The binder covers a surface of TusB, a protein from Vibrionaceae, where a largely helical hydrophobic patch lies beside acidic side chains and a rim of strand and loop residues. The binder is a nanobody (VHH). All structures here are computed rather than measured, so every effect on binding should be read as a prediction.

Target sequence: MLHIVKSLNKLDLALQYRLNGDDILLVESATYAGNPKYYRHALLKRVLDNVFLLEEDVIARGILNLISDHISLISFDDFVELTAKHAQSISW

Starting nanobody: QVQLQESGGGLVEAGGSLRLSCLGSGLPLSSYITGWFRQAPGKEREFVASIYFRVGSTNYADSVKGRFTISRDNAKNTVYLQMSSLKPEDTAVYYCAGVNYDTAAVWGQGTQVTVSS

A model of the two together, with the target as the first chain:
Amino acid sequence: MLHIVKSLNKLDLALQYRLNGDDILLVESATYAGNPKYYRHALLKRVLDNVFLLEEDVIARGILNLISDHISLISFDDFVELTAKHAQSISW
Amino acid sequence: QVQLQESGGGLVEAGGSLRLSCLGSGLPLSSYITGWFRQAPGKEREFVASIYFRVGSTNYADSVKGRFTISRDNAKNTVYLQMSSLKPEDTAVYYCAGVNYDTAAVWGQGTQVTVSS
Repeated sequence: MLHIVKSLNKLDLALQYRLNGDDILLVESATYAGNPKYYRHALLKRVLDNVFLLEEDVIARGILNLISDHISLISFDDFVELTAKHAQSISW
Repeated sequence: QVQLQESGGGLVEAGGSLRLSCLGSGLPLSSYITGWFRQAPGKEREFVASIYFRVGSTNYADSVKGRFTISRDNAKNTVYLQMSSLKPEDTAVYYCAGVNYDTAAVWGQGTQVTVSS
């Protein structure tokens, strides 16, 4: 399953519902969770191989230079591939 | 739901130009990240260009930078790919695609572009 997380206040819930093999795409305001200074950033450490930030949103919000080097940024082409990889998507 | 329809493909001589159109119906493409992929026979599908819905920022594959321009006309709900300085290696089926935050990618059926030498 692909979890598309649109807001920071849904991140904890999305992580609770995540099953092994699920991917998480952070979009819109949820992209701020990629900043190590975000107080709940550490929640991402156990899932780093399956967490992605949408680069277009990161750039549009002016936070590209704040994002941890350990979290993958993806763009439109990879976003399209993520939606094809999973049978289902859920938005938070 | 959004449906995508490409048009504008055809046969063109090397060095020529074409403009592809991607018409959306159902929902405004201004709320989608929209772009183009292409697939030549026997090759993997590759990214060509995309346009982000909020500020209209664009991205291009290195192989087309400076030759192709993606643009959007919100009044017509259409995304364009202006192709210039076409080369035989640009020959492919060109697909329009769109994503938003709520659904899987939406695809058009493709339009053939053939560049003769």

Numbering is sequential along each chain and follows no antibody scheme. At the start, nanobody framework residues Phe37, Phe47 and Trp107 cover the patch around target Phe76 and Val80, CDR2 lies against target Glu56 and Asp57, and CDR3 reaches target Lys6 and Ser91. Each round applies script-chosen substitutions to the incumbent, the best nanobody so far, and is judged against it.

Round 1 combines G98L and Y101R in CDR3. Gly98 grazes target Phe76, while Tyr101 rests against target Lys6, Val27, Glu28, Leu54 and Phe79, with a hydrogen bond to Asp57 and a backbone hydrogen bond to Ser91. The pair is predicted to impair binding severely. No reliable binding geometry emerges; arginine may be a poor replacement for a ring beside a lysine, or leucine may crowd the interface.

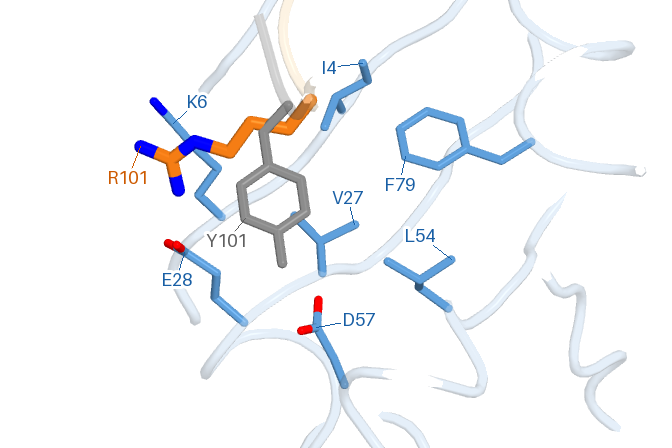
Y101R laid onto the earlier pose, with the old side chain gray, the new one orange and target residues, including Lys6, Asp57 and Phe79, blue. Dashes in these pictures mark polar contacts in a single prediction; the discussion ignores those that don't recur across predictions.

Round 2 introduces N100L and A105E, also in CDR3. Asn100 lightly contacts target Phe79, and Ala105 sits on target Val80 with a backbone hydrogen bond to Thr83. The modelled interaction gets much weaker. The nanobody cannot be placed with confidence, possibly because a charge is unwelcome beside the valine, although either substitution could be responsible.

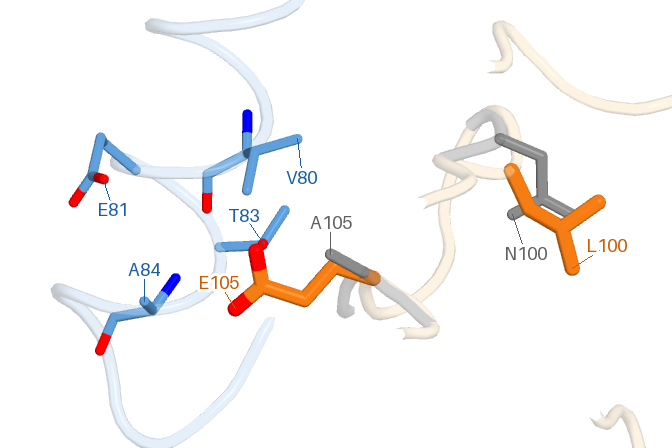
A105E and N100L laid onto the earlier pose, near target Val80, Glu81, Thr83 and Ala84.

In round 3, CDR3 receives V99I and T103G. Val99 contacts target Phe76, Phe79 and Val80, whereas Thr103 only brushes target Thr83. This variant is predicted to bind more tightly and becomes the incumbent. Ile99 keeps the valine's partners and adds target Thr83, Gly103 skims target Ile4, Thr83 and Ser89, and binder Ala105 loses its backbone hydrogen bond. Fuller hydrophobic packing, a more pliable loop, or both may account for the gain.

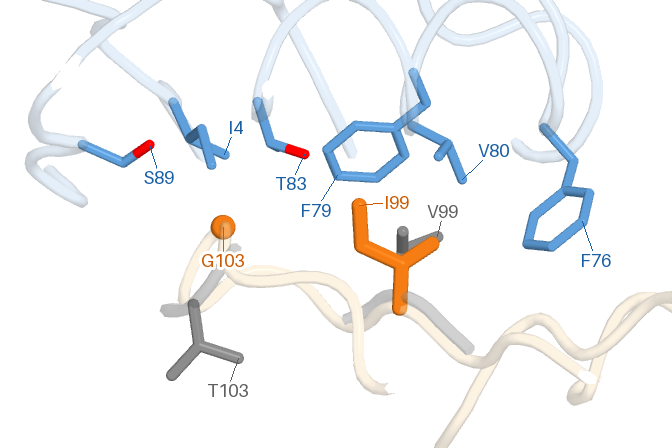
V99I and T103G with target Ile4, Phe76, Phe79, Val80, Thr83 and Ser89.

Round 4 pairs S57M in CDR2 with A104P in CDR3, at positions with no lasting target contact. Together they are predicted to improve binding, and both are kept. Met57 reaches target Glu56 and Ile59, and Pro104 grazes target Thr83, while binder Tyr101 leaves target Leu54. Methionine plausibly buries additional nonpolar surface, and proline may stiffen the loop.

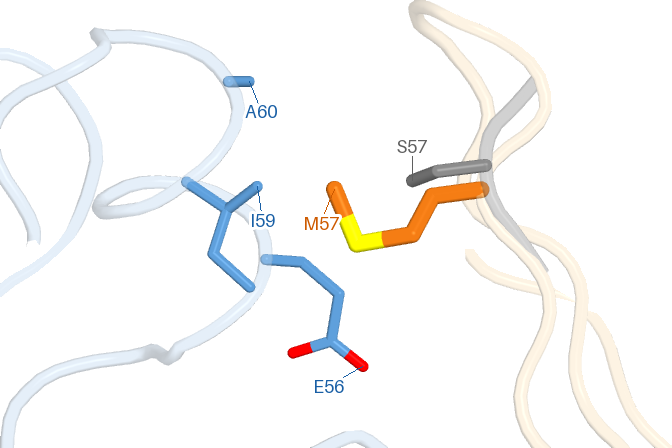
S57M beside target Glu56, Ile59 and Ala60.

Round 5 tests Y101L and G103L. Tyr101 still lies against target Lys6, Val27, Glu28 and Phe79 and bonds to Asp57 and Ser91; Gly103 skims target Ile4, Thr83 and Ser89. Predicted binding is far weaker, and no dependable pose is found. Leucine lacks the tyrosine's ring and hydroxyl, and it may also be too bulky to replace the glycine.

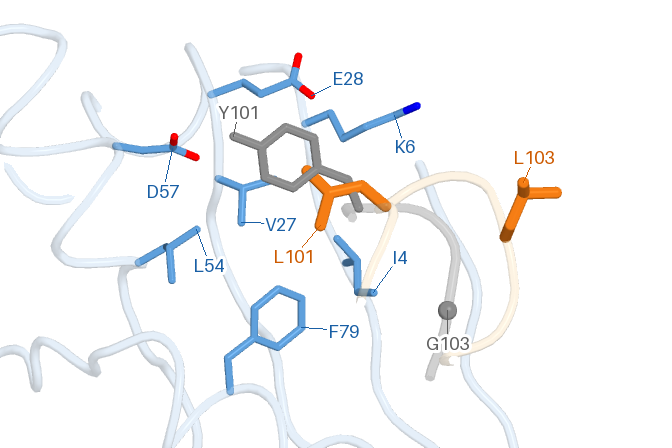
Y101L and G103L with target residues including Lys6, Glu28, Asp57 and Phe79.

Round 6 makes I33F in CDR1 and D102E in CDR3. Ile33 contacts target Phe76, and Asp102 forms a salt bridge with target Lys6. The modelled interaction gets stronger, so both substitutions carry forward. Phe33 spans target Glu56 and Phe76, while Glu102 retains the salt bridge and adds a hydrogen bond to target Ser91. The greater reach of one or both side chains probably outweighs the contact lost between binder Tyr52 and target Ala60.

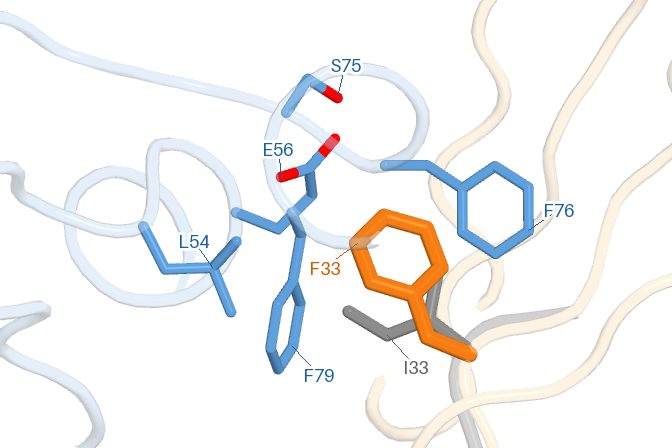
I33F among target Leu54, Glu56, Ser75, Phe76 and Phe79.

Round 7 brings Y52M in CDR2 together with N100S. Tyr52 leans on target Glu56 and hydrogen-bonds to Asp57, and Asn100 just reaches target Phe79. The variant is predicted to bind much more weakly. Met52 and Ser100 keep those contacts except for the hydrogen bond. Binder Tyr101 trades packing against target Phe79 for Asp57, and binder Phe33 gains target Leu54. The missing tyrosine hydroxyl is a likely cause, though it is not tested alone.

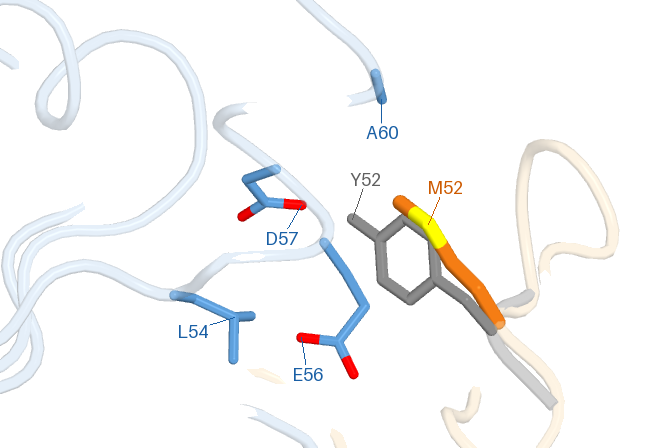
Y52M near target Leu54, Glu56, Asp57 and Ala60.

In round 8, G35I in CDR1 accompanies Y52N. Gly35 marginally contacts target Phe76, while Tyr52 engages target Glu56 and Asp57. These substitutions are predicted to impair binding greatly, leaving the pose uncertain. Asparagine may be too short to reproduce the tyrosine's hydrogen bond, and isoleucine may take up space that the target's phenylalanine needs.

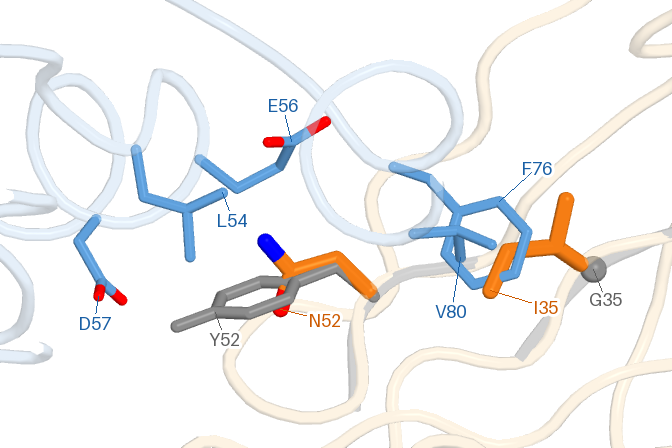
Y52N and G35I laid onto the earlier pose, with target Glu56, Asp57 and Phe76 among the residues drawn.

Round 9 applies I99T and G103Y. Ile99 contacts target Phe76, Phe79, Val80 and Thr83, and Gly103 brushes target Ile4 and Thr83. The modelled interaction weakens sharply. Thr99 holds only the phenylalanines, and Tyr103 settles against target Ser89. Despite new contacts with target Leu54, binder Phe47, Tyr101 and Glu102 lose their links to target Phe76, Lys6 and Ser91, respectively. Threonine probably suits the hydrophobic patch poorly, and the added ring may displace the loop.

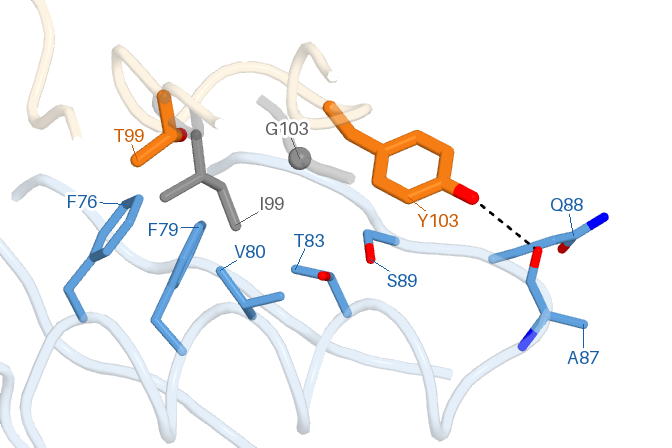
I99T and G103Y with target residues including Phe76, Phe79, Val80 and Ser89.

Round 10 makes the single substitution P28T at a CDR1 position that has no persistent target contact. Predicted binding is essentially unchanged, and the incumbent stays. Thr28 is likewise clear of the target, which probably explains the indifference, although a salt bridge appears between binder Arg45 and target Glu81.

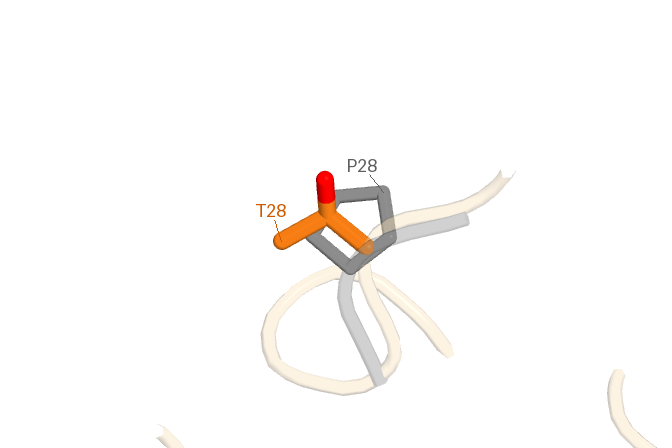
P28T, with no target residue close enough to draw.

Round 11 combines G103N and A105E. Gly103 grazes target Ile4 and Thr83, and Ala105 rests on target Val80. The resulting nanobody is predicted to bind far more weakly. Asn103 finds no steady partner, and Glu105 lies against target Thr83 and Ala84 instead of Val80. Binder Tyr52 and Tyr101 gain target Leu54 and Ile4, respectively, but this apparently cannot replace the close fit of the small residues.

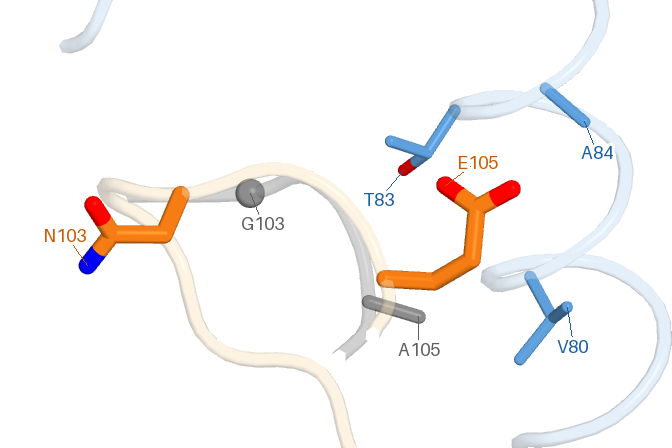
A105E and G103N beside target Val80, Thr83 and Ala84.

Round 12 places A97P and I99S in CDR3. Ala97 lightly touches target Phe76, and Ile99 covers target Phe76, Phe79, Val80 and Thr83. The pair is predicted to impair binding strongly. Pro97 presses on target Phe76, but Ser99 retains only Phe79, and the hydrogen bonds from binder Tyr101 to target Asp57 and from binder Glu102 to target Ser91 disappear. Lost hydrophobic bulk or a proline-constrained backbone could have shifted the loop.

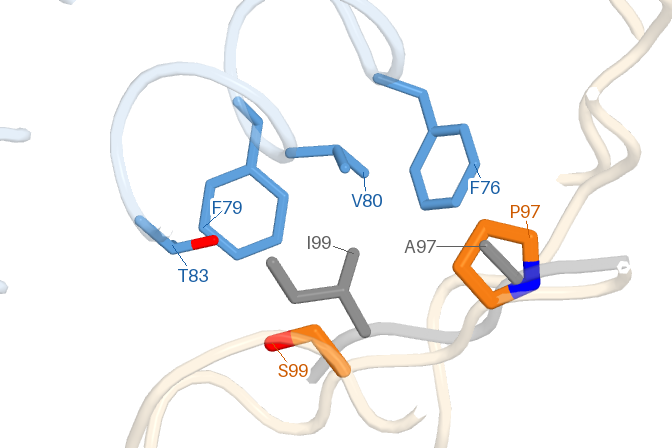
I99S and A97P with target Phe76, Phe79, Val80 and Thr83.

In round 13, CDR1 takes F33L and T34G. Phe33 contacts target Glu56 and Phe76, the latter also grazed by binder Thr34. The modelled interaction gets weaker. Leu33 keeps the ring's partners and adds target Leu54, and Gly34 still grazes target Phe76, so the local contacts do not explain the loss. Binder Arg54 now approaches target Arg61, and their repulsion might contribute.

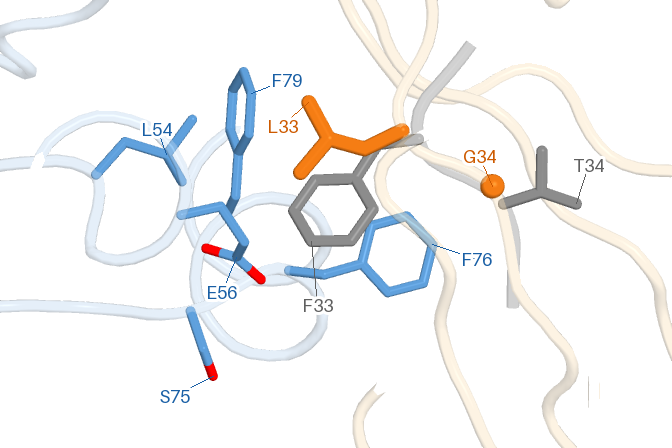
F33L and T34G near target Leu54, Glu56, Ser75, Phe76 and Phe79.

Round 14 tests T34L alone, replacing a threonine in slight contact with target Phe76. Binding is predicted to stay about the same, and the substitution is not kept. Leu34 is equally peripheral, suggesting that this side chain matters little, even though binder Phe33 picks up target Leu54 and Phe79.

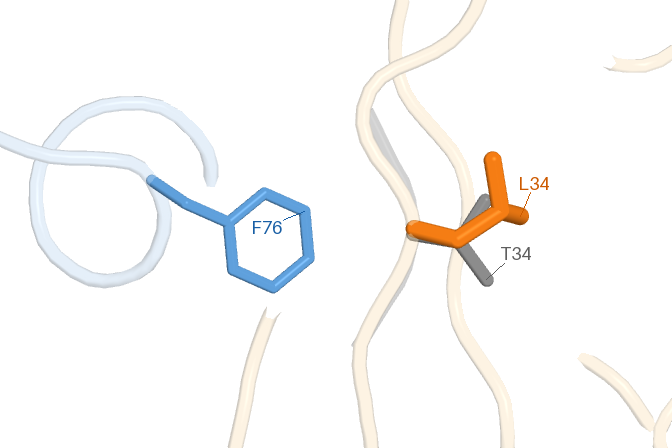
T34L beside target Phe76.

Round 15 introduces V55G in CDR2, where Val55 makes no sustained target contact. The change is predicted to improve binding and yields a new incumbent. Gly55 also stays off the target, but binder Phe33 gains target Leu54 and binder Tyr52 regains target Ala60, while the salt bridge between binder Arg54 and target Glu28 is lost. The effect seems indirect, perhaps arising from a backbone turn that glycine adopts more easily.

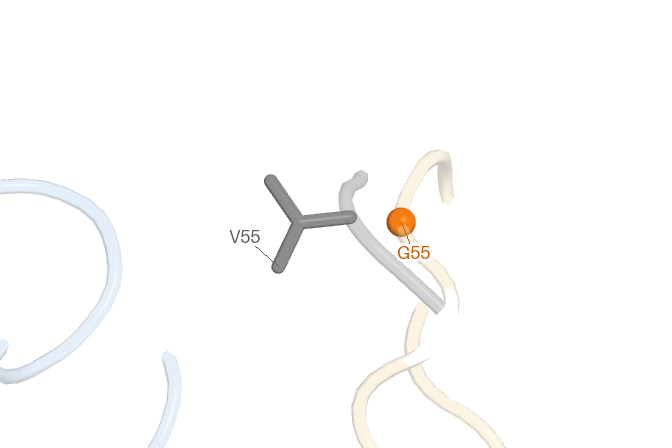
V55G, with no target residue near enough to be shown.

Round 16 pairs G103K with A105S. Gly103 skims target Ile4, Thr83 and Ser89, and Ala105 contacts target Val80. The modelled interaction becomes much weaker. Lys103 has no stable partner, Ser105 merely brushes target Thr83, and binder Tyr52 and Met57 both leave target Ala60. A new salt bridge from binder Arg54 to target Asp57 apparently cannot offset the poorer nonpolar packing.

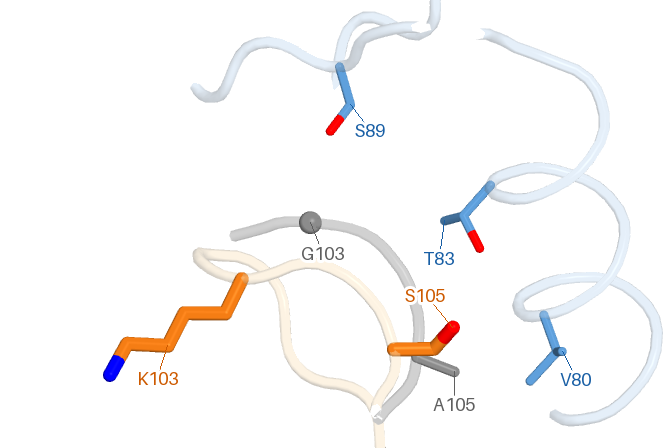
A105S and G103K with target Val80, Thr83 and Ser89.

Round 17 makes A105D on its own, replacing the alanine that rests on target Val80. The variant is predicted to bind much more weakly and has no trustworthy pose. A carboxylate is probably costly to bury against valine, a reading consistent with the glutamate and serine variants if this site prefers a small nonpolar group.

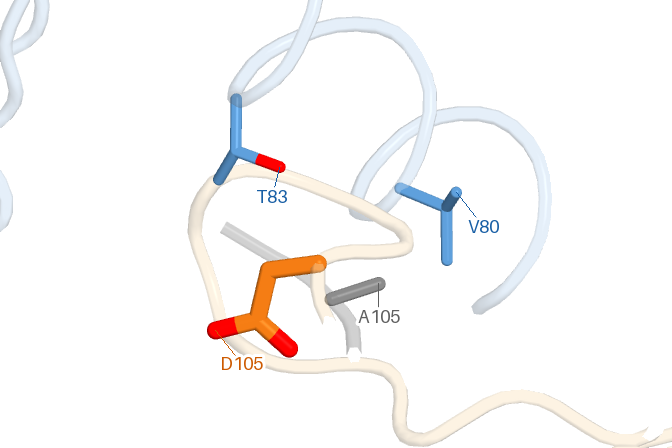
A105D laid onto the earlier pose, beside target Val80 and Thr83.

The best design overall is the incumbent from round 15, carrying I33F, V55G, S57M, V99I, D102E, T103G and A104P. It is predicted to bind far more tightly than the starting nanobody, and its interface is modelled with confidence.

Final nanobody: QVQLQESGGGLVEAGGSLRLSCLGSGLPLSSYFTGWFRQAPGKEREFVASIYFRGGMTNYADSVKGRFTISRDNAKNTVYLQMSSLKPEDTAVYYCAGINYEGPAVWGQGTQVTVSS

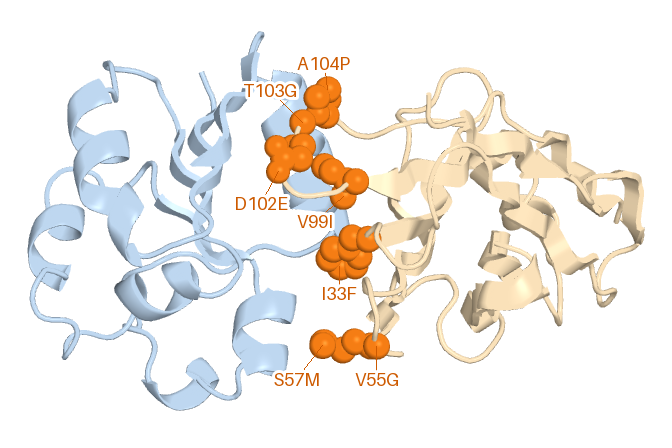
The whole final complex, with the target pale blue, the binder pale orange and side chains that differ from the start as orange spheres.

The predictions favor a binder that covers target Phe76, Phe79 and Val80 with hydrophobic side chains, supplied here by Phe33, Phe37, Phe47, Ile99, Trp107 and the small Ala105. Beside that core, they favor tyrosines at binder positions 52 and 101, which combine ring packing with hydrogen bonds to target Asp57, an acidic residue at 102 facing target Lys6, and methionine at 57 reaching target Ile59. Glycine suits binder position 55 and appears to suit 103, although V55G is the only retained substitution whose benefit is isolated.

The predictions argue most directly against aspartate at binder position 105. Paired substitutions also caution against other polar residues there, smaller polar residues at 99, bulky side chains at 103 and replacing either interface tyrosine.